# Designing a minibinder against RfaH

The target is the transcription antitermination protein RfaH from Cerasicoccus, and the sequence used here may represent one domain of it.

Target sequence: MPLIPPSSDQALWFCVKTQPRRERNAYKTLLTLPQVESFLPLVRYPRQTNKGKRVTSEAIFPGYLFCRFAPVLACRSVQYSQGVAYIIKRGEALVSISQSLIDEIRLLAPDGVLDLEPRPLMPGERVRLIQGIFSGTEAEIISLAPSAERVKVLLEILGREQEIVLPMDSIERMFENPLSGQ

The binder is a helical miniprotein of 94 residues.

Starting design: MEEKLDELDRLLEKARRSRGSADVERAFNKIMDFARSVAEGGLLSDEDVKRVIKVKAAKKRYDEEGTGEAKEEFIRASREFIREFREGWRRRNQ

Computed backbone of the complex, before any changes:
């Protein structure tokens, strides 16, 4: 990753750290800077909630987005935009990202969005119960019977571990981004 | 809000009639200032974002080519953004 001085007049791609859960807000604000191109790649997937199945979008790289600009022209404007925490640096120098890497991400997410099916749940995963008397409780998957839409989980009740069988739609993955799993 | 949008329409009409690039530049900067203000206020919809992207792309093409065709595309994209934003604002404020 080439290091670029803040005085550079070359328009290059940089990585921007956003404030927590402010990726879309920062993206919209940065988009309005005349000398800045912004890119926020998202993943979109269905997620089971207690109100039914819902389509969810989130950043492919949580807490990050990409901006193209010449540092001498726009570094300050980018850094002080609403929702931006800082531009990724090493020392005083900005860390540039190659256009080819940006192009690869665009191929993966051609309209800025990568549509994914959630990966199958696996034994050993931690889940949260979203229905019934144990709603809000964390549990570990022991086994799955997808054809019967059932899952056996291990959870702690009153200081003791218990195995219980629940409907598949009564649990949700603790880590919601499919790309964060294998 | 209506007064701000009317100002942008006037700037675009002035840019359309003028022979140089200065009025195009002024209109573009004012439109981007407006878009930033409403984005910071949470009023820029995802559809509005698509239109702002088109405005920026048209402005970049005009900067690179300087043609009447590129100028017309910038004016058209900008008017569409303003029109659609105004209609959305009116619906939310009925």
């Amino acid at each position: 990753m080439p290091l670029i001085p803040p005085s550079s007049d070359q328009a290059l791609w940089f990585c921007v750290k956003t404030q927590p859960r402010r990726e879309r807000n920062a993206y919209k604000t940065l988009l309005t800077l005349p000398q800045v191109e912004s890119f926020l790649p998202l993943v979109r997937y269905p997620r089971q909630t207690n109100k039914g199945k819902r389509v969810t979008s989130e950043a492919i790289f949580p807490g990050y987005l990409f901006c193209r600009f010449a540092p001498v022209l726009a570094c300050r404007s980018v850094q002080y935009s609403q929702g931006v925490a800082y531009i990724i640096k090493r020392g005083e120098a900005l860390v540039s990202i190659s256009q080819s890497l940006i192009d690869e991400i665009r191929l993966l997410a051609p309209d800025g969005v990568l549509d994914l099916e959630p990966r199958p749940l696996m034994p050993g995963e931690r889940v949260r119960l979203i229905q019934g008397i144990f709603s809000g409780t964390e549990a570990e998957i022991i086994s799955l019977a997808p054809s019967a839409e059932r899952v056996k989980v291990l959870l702690e009740i009153l200081g003791r571990e218990q195995e219980i069988v629940l409907p598949m739609d009564s649990i949700e993955r603790m880590f919601e981004n499919p790309l964060s799993g294998q | 809000m209506e007064e701000k949008l009317d100002e942008l329409d006037r700037l675009l009409e002035k840019a359309r009639r003028s022979r140089g690039s200065a009025d195009v530049e002024r209109a573009f900067n004012k439109i981007m200032d407006f878009a930033r203000s409403v984005a910071e206020g949470g009023l820029l919809s995802d559809e509005d974002v698509k239109r702002v992207i088109k405005v920026k792309a048209a402005k970049k093409r005009y900067d690179e080519e300087g043609t009447g065709e590129a100028k017309e595309e910038f004016i058209r994209a900008s008017r569409e953004f303003i029109r659609e934003f105004r209609e959305g604002w009116r619906r939310r404020n009925q």

The site on the target runs from a helical stretch, Y27 to T32, through a loop containing L33, P34 and V36, to E37 on a strand. All structures and effects described here come from computation, and none has been measured in the laboratory. Each round makes its substitutions in the best design so far and is compared with that design.

## Round 1: A39L

Problem: Binder A39, on helix 2, rests against target K28. What happens when this small side chain becomes leucine?

Solution: Predicted binding is much weaker, and the starting design stays. The model cannot place the variant reliably. Leucine may need more room than this arrangement of the two proteins offers.

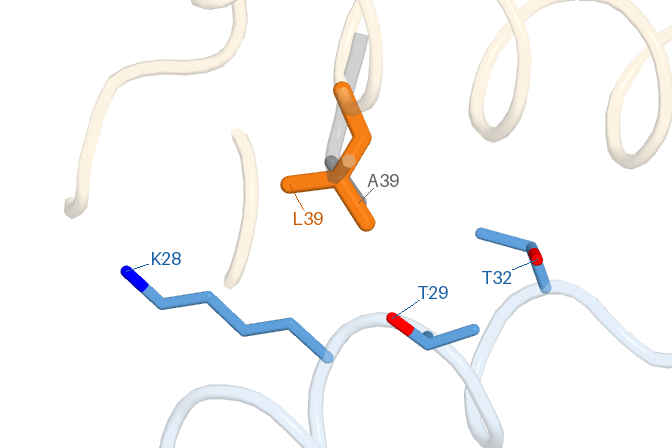
A39L beside target K28, T29 and T32, with the old side chain in gray, the new one in orange and target residues in blue. In every panel, a dashed line is a polar contact in that particular model; the text goes by what most predictions agree on, which may be fewer bonds.

## Round 2: K14R and A39L

Problem: Binder K14, on helix 1, has no lasting contact with the target, while A39 touches target K28. How does K14R fare together with A39L?

Solution: The pair ranks far worse and is dropped. No dependable binding geometry emerges. Since A39L alone behaves the same way, leucine is the likely cause, and arginine does not compensate.

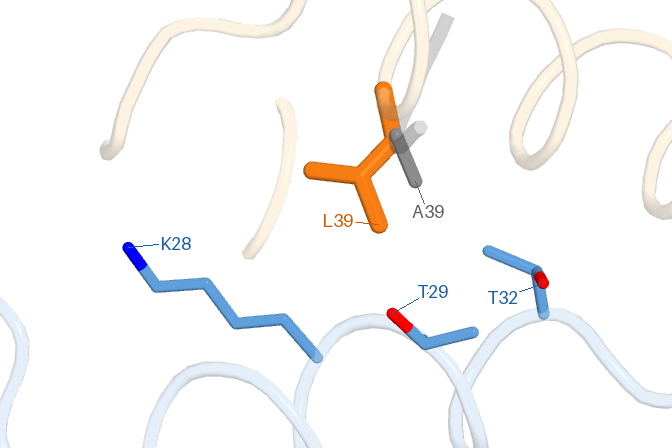
A39L, from the paired substitution, with target K28, T29 and T32.

## Round 3: R36Q

Problem: On helix 2, binder R36 lies against target T32. What does a shorter, neutral glutamine do here?

Solution: Predicted binding is reduced, so arginine stays. The binder's placement becomes uncertain, which suggests that arginine's reach or charge helps to seat helix 2.

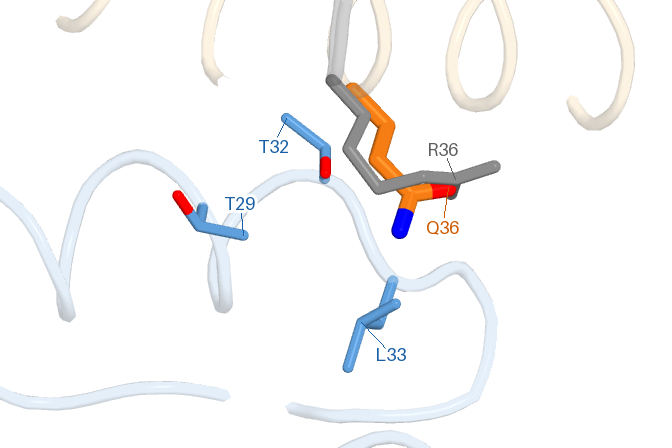
R36Q with target T29, T32 and L33.

## Round 4: K14R

Problem: Binder K14 has no regular partner on the target. What is the effect of K14R alone?

Solution: Predicted binding is essentially unchanged, and the substitution is not kept. Arginine also stays out of the interface, although binder E40 picks up a contact with target T29. Preserving the charge at a remote position probably disturbs little.

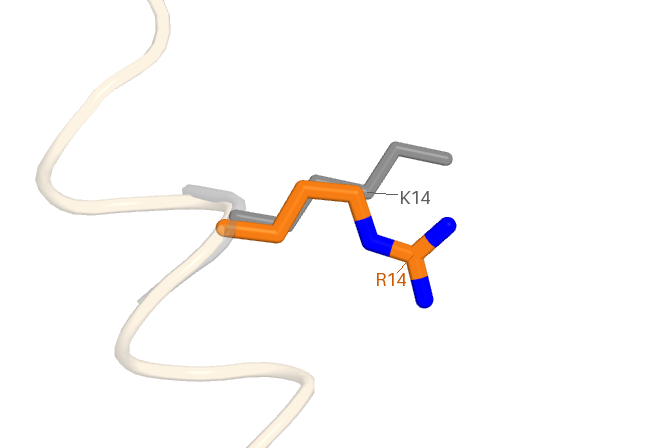
K14R, with no target residue near enough to draw.

## Round 5: L12A

Problem: Binder L12, also on helix 1, makes no consistent target contact. Does trimming it to alanine matter?

Solution: The variant ranks about the same, and the starting design remains. Alanine does not engage the target either, so the interface appears not to depend on this side chain.

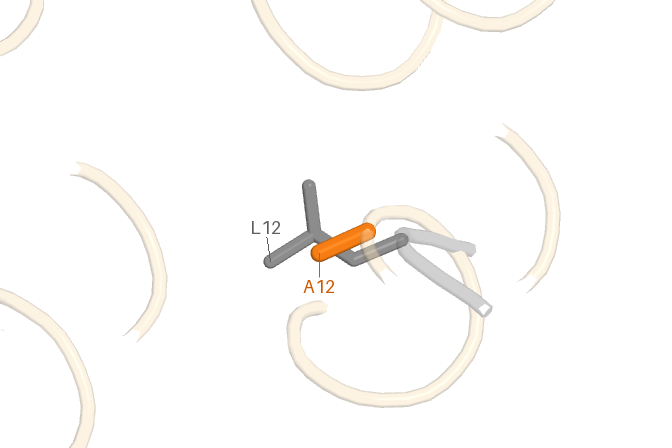
L12A, with no target residue close enough to show.

## Round 6: D46Y

Problem: Binder D46, on helix 3, forms salt bridges with target R24 and K28. How does tyrosine compare?

Solution: By the model, this variant is far less likely to bind, and D46 stays. No convincing complex forms. Tyrosine is bulky and neutral, so it probably forfeits the attraction between aspartate and this positive patch.

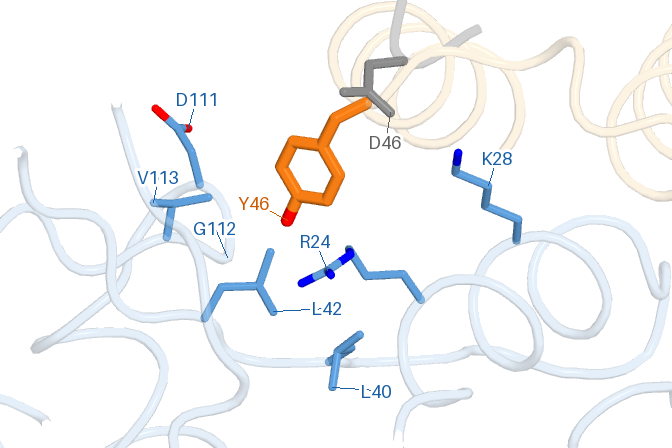
D46Y with target R24, K28 and surrounding residues.

## Round 7: K56Q

Problem: Binder K56, on helix 3, leans on target L31 and hydrogen bonds to the backbone of target L31, L33 and V36. What follows from a change to glutamine?

Solution: Predicted binding is sharply reduced, and lysine is retained. The variant has no well-defined position on the target. Lysine's charged tip can donate hydrogen bonds to several backbone carbonyls at once, an arrangement that a shorter, neutral amide probably cannot reproduce.

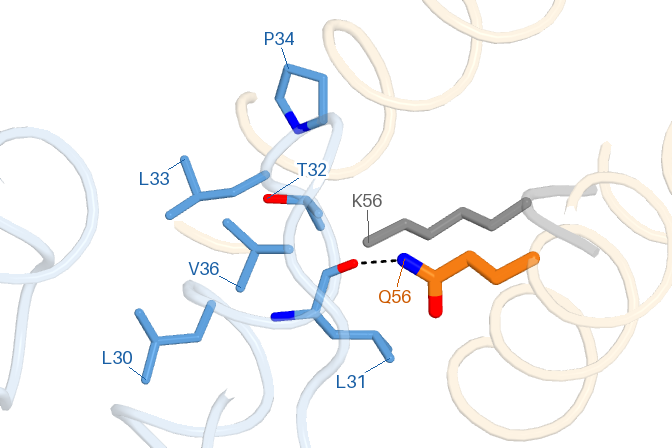
K56Q with target L30 through P34, and V36.

## Round 8: E40I and V52K

Problem: Binder E40, on helix 2, touches target Q82, and binder V52, on helix 3, touches target L31. What happens with isoleucine at 40 and lysine at 52?

Solution: The design ranks far worse, and neither substitution is kept. Its docking is unresolved. A charge beside hydrophobic L31 is a plausible cost, but the two effects cannot be separated.

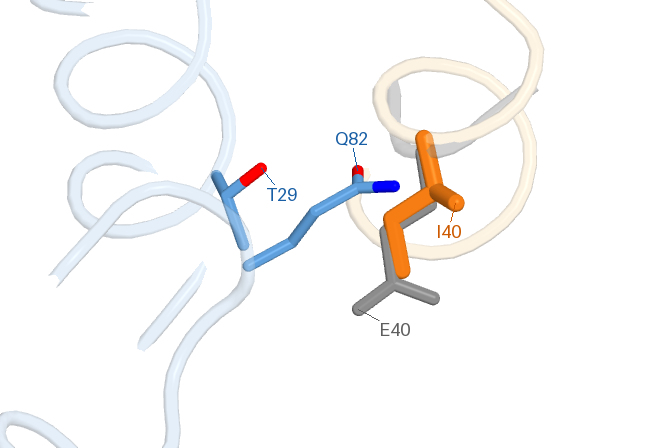
E40I near target T29 and Q82, with the variant overlaid on the earlier design's pose.

## Round 9: V49F

Problem: Binder V49, on helix 3, sits against target K28 and L31. How does a larger hydrophobic residue, phenylalanine, perform?

Solution: Much weaker binding is predicted, so valine stays. The model finds no trustworthy fit, perhaps because the rigid ring is too large for the space between the helices.

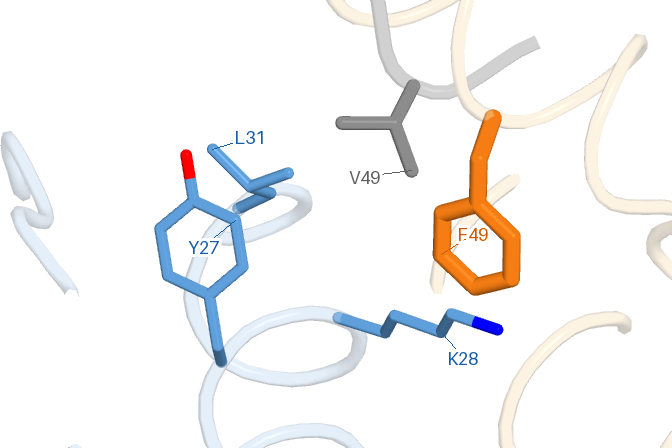
V49F with target Y27, K28 and L31.

## Round 10: K50E and I53V

Problem: On binder helix 3, K50 has no stable target contact and I53 meets target L31. What comes of reversing the charge with K50E and shortening the side chain with I53V?

Solution: Predicted binding is improved, making this the best design so far. V53 still meets L31, and E50 stays clear of the target. Binder R36 gains hydrogen bonds to target S81 and the T29 backbone, plus contact with L33, while binder A39 eases away from target K28. The binder may be settling differently, though neither substitution can be credited alone.

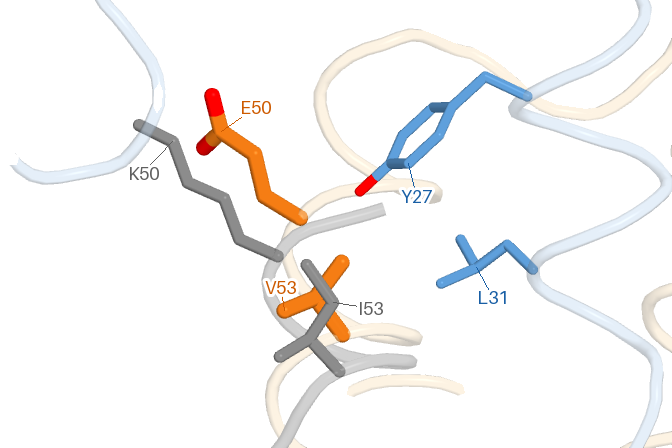
I53V and K50E with target Y27 and L31.

## Round 11: M32L and D46S

Problem: Binder M32, on helix 2, covers target T32 and P34, and binder D46 forms a salt bridge with target K28. How do leucine at 32 and serine at 46 fare?

Solution: Predicted binding is far weaker, and both are discarded. The complex cannot be modelled with confidence. Serine lacks the charge for a salt bridge, and branched leucine may fit less well than flexible methionine. Either or both could be responsible.

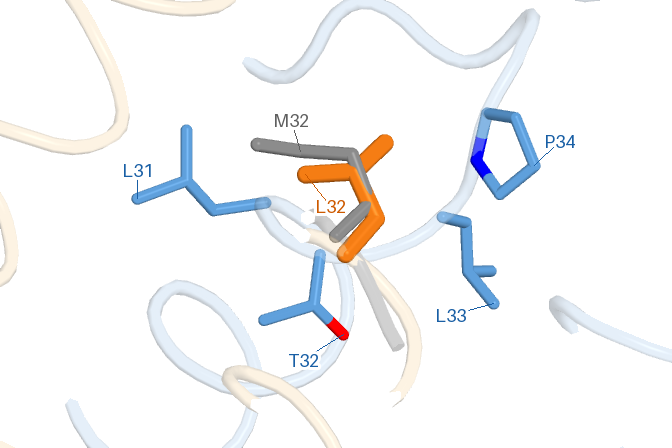
M32L with target L31, T32, L33 and P34.

## Round 12: A39L

Problem: With E50 and V53 in place, binder A39 only grazes target K28, T29 and T32. What does leucine do in this setting?

Solution: It ranks better and joins the best design so far. L39 presses against K28, while binder A35 loses target T32 and binder R36 loses target L33 and S81. The same substitution is heavily penalized in round 1, so its effect depends on the background. The round 10 pair may open a gap that leucine can fill.

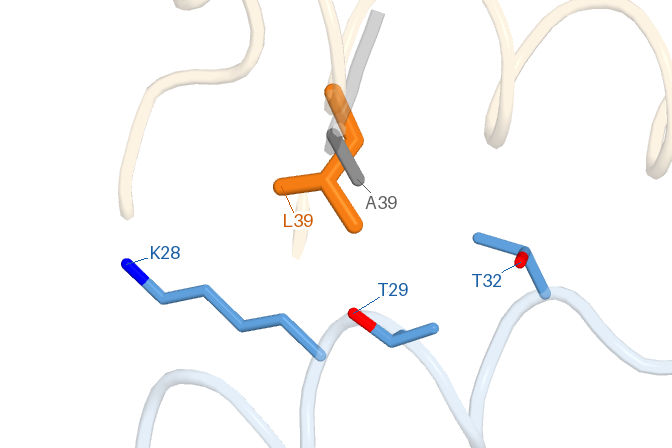
A39L in the E50 and V53 background, with target K28, T29 and T32.

## Round 13: V52L

Problem: Binder V52 contacts target L31. What is the result of lengthening it to leucine?

Solution: Predicted binding is stronger, and L52 is carried forward. Its partner is still L31, so the contacts alone do not explain the gain. The longer hydrophobic side chain may fit more closely.

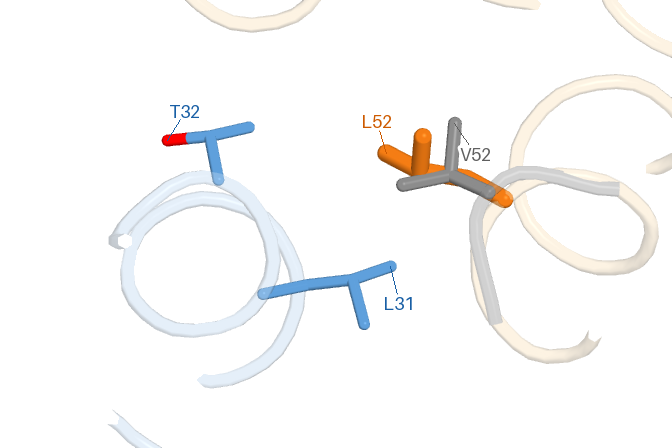
V52L with target L31 and T32.

## Round 14: F28Q

Problem: Binder F28, on helix 2, lies against target P34. How does polar glutamine compare?

Solution: The variant is less likely to bind, by the model, and F28 stays. Q28 only brushes P34, although binder L39 adds contact with target T29. An aromatic face suits a proline ring, and losing that packing probably accounts for the decline.

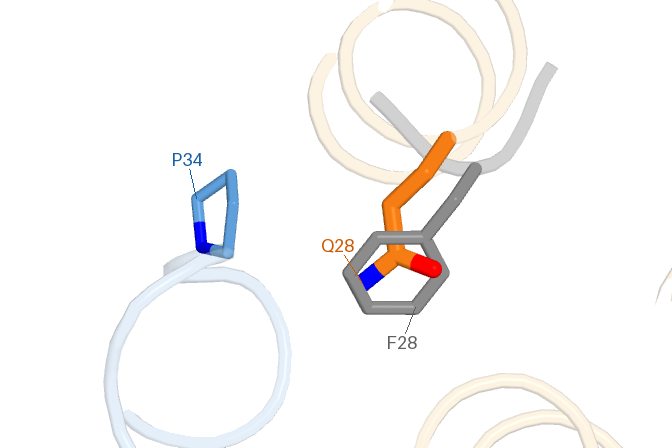
F28Q with target P34.

## Round 15: F28Y and R36I

Problem: Binder F28 touches target P34, while binder R36 now rests on target T32 and hydrogen bonds to its backbone. What happens with tyrosine at 28 and isoleucine at 36?

Solution: Predicted binding is greatly reduced, and the pair is set aside. No reliable arrangement is found. Isoleucine's side chain cannot hydrogen bond, and round 3 also points to a need for arginine, but tyrosine's added hydroxyl may contribute too.

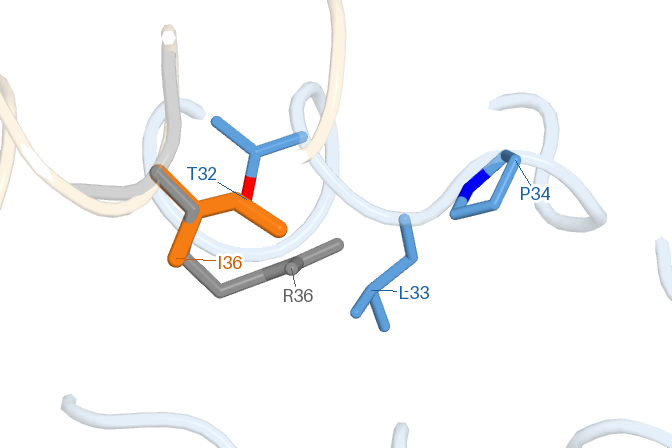
R36I near target T32, L33 and P34, with the variant superimposed on the earlier design's pose.

## Round 16: L39A and K60Y

Problem: Binder L39 contacts target K28. On helix 3, binder K60 now lies along target E37 and forms a salt bridge with it. What do alanine at 39 and tyrosine at 60 bring?

Solution: Together they rank far worse, and neither is kept. A39 scarcely reaches target K28 and T32, and Y60 trades E37 for hydrogen bonds to the backbone of target P34 and V36. Binder A35, L44 and V49 regain contacts with target T32, K28 and L31, respectively. These apparently do not offset the lost packing and salt bridge, though each substitution's share is unknown.

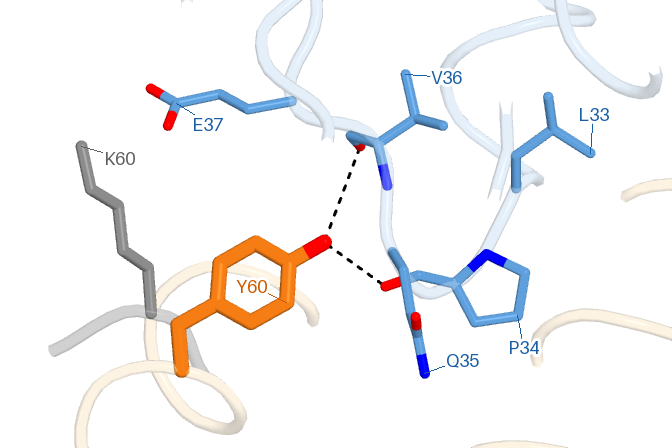
K60Y with target L33 through E37.

## The final design

The best design overall comes from round 13 and carries A39L, K50E, V52L and I53V. It ranks far better than the start, and its interface is predicted with confidence.

Final sequence: MEEKLDELDRLLEKARRSRGSADVERAFNKIMDFARSVLEGGLLSDEDVERLVKVKAAKKRYDEEGTGEAKEEFIRASREFIREFREGWRRRNQ

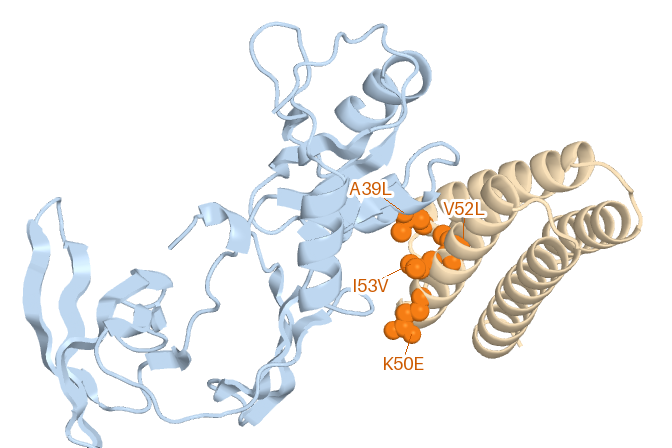
The whole final complex, with the target in pale blue, the binder in pale orange and side chains that differ from the start as orange spheres.

## What this target wants from a binder

The predictions favor aliphatic side chains of carefully matched size against the target helix. Binder L52 and V53 meet target L31, with V53 also reaching Y27, and binder L39 and V49 lie against target K28. Leucine at 39 is favored only once E50 and V53 are present. Toward the loop, aromatic F28 and flexible M32 of the binder cover target P34.

Around this packing, the predictions favor charged residues. Binder D46 pairs with target K28, and binder K60 with target E37. The long, basic R36 and K56 of the binder donate hydrogen bonds to the target backbone, R36 at T32 and K56 at L31, L33 and V36.

Single substitutions argue against large aromatics at binder positions 46 and 49, and against glutamine at 28, 36 or 56. Lysine at 52 and replacement of M32 or K60 also look unfavorable, though that evidence comes only from pairs. The substitutions tried on helix 1 make little predicted difference.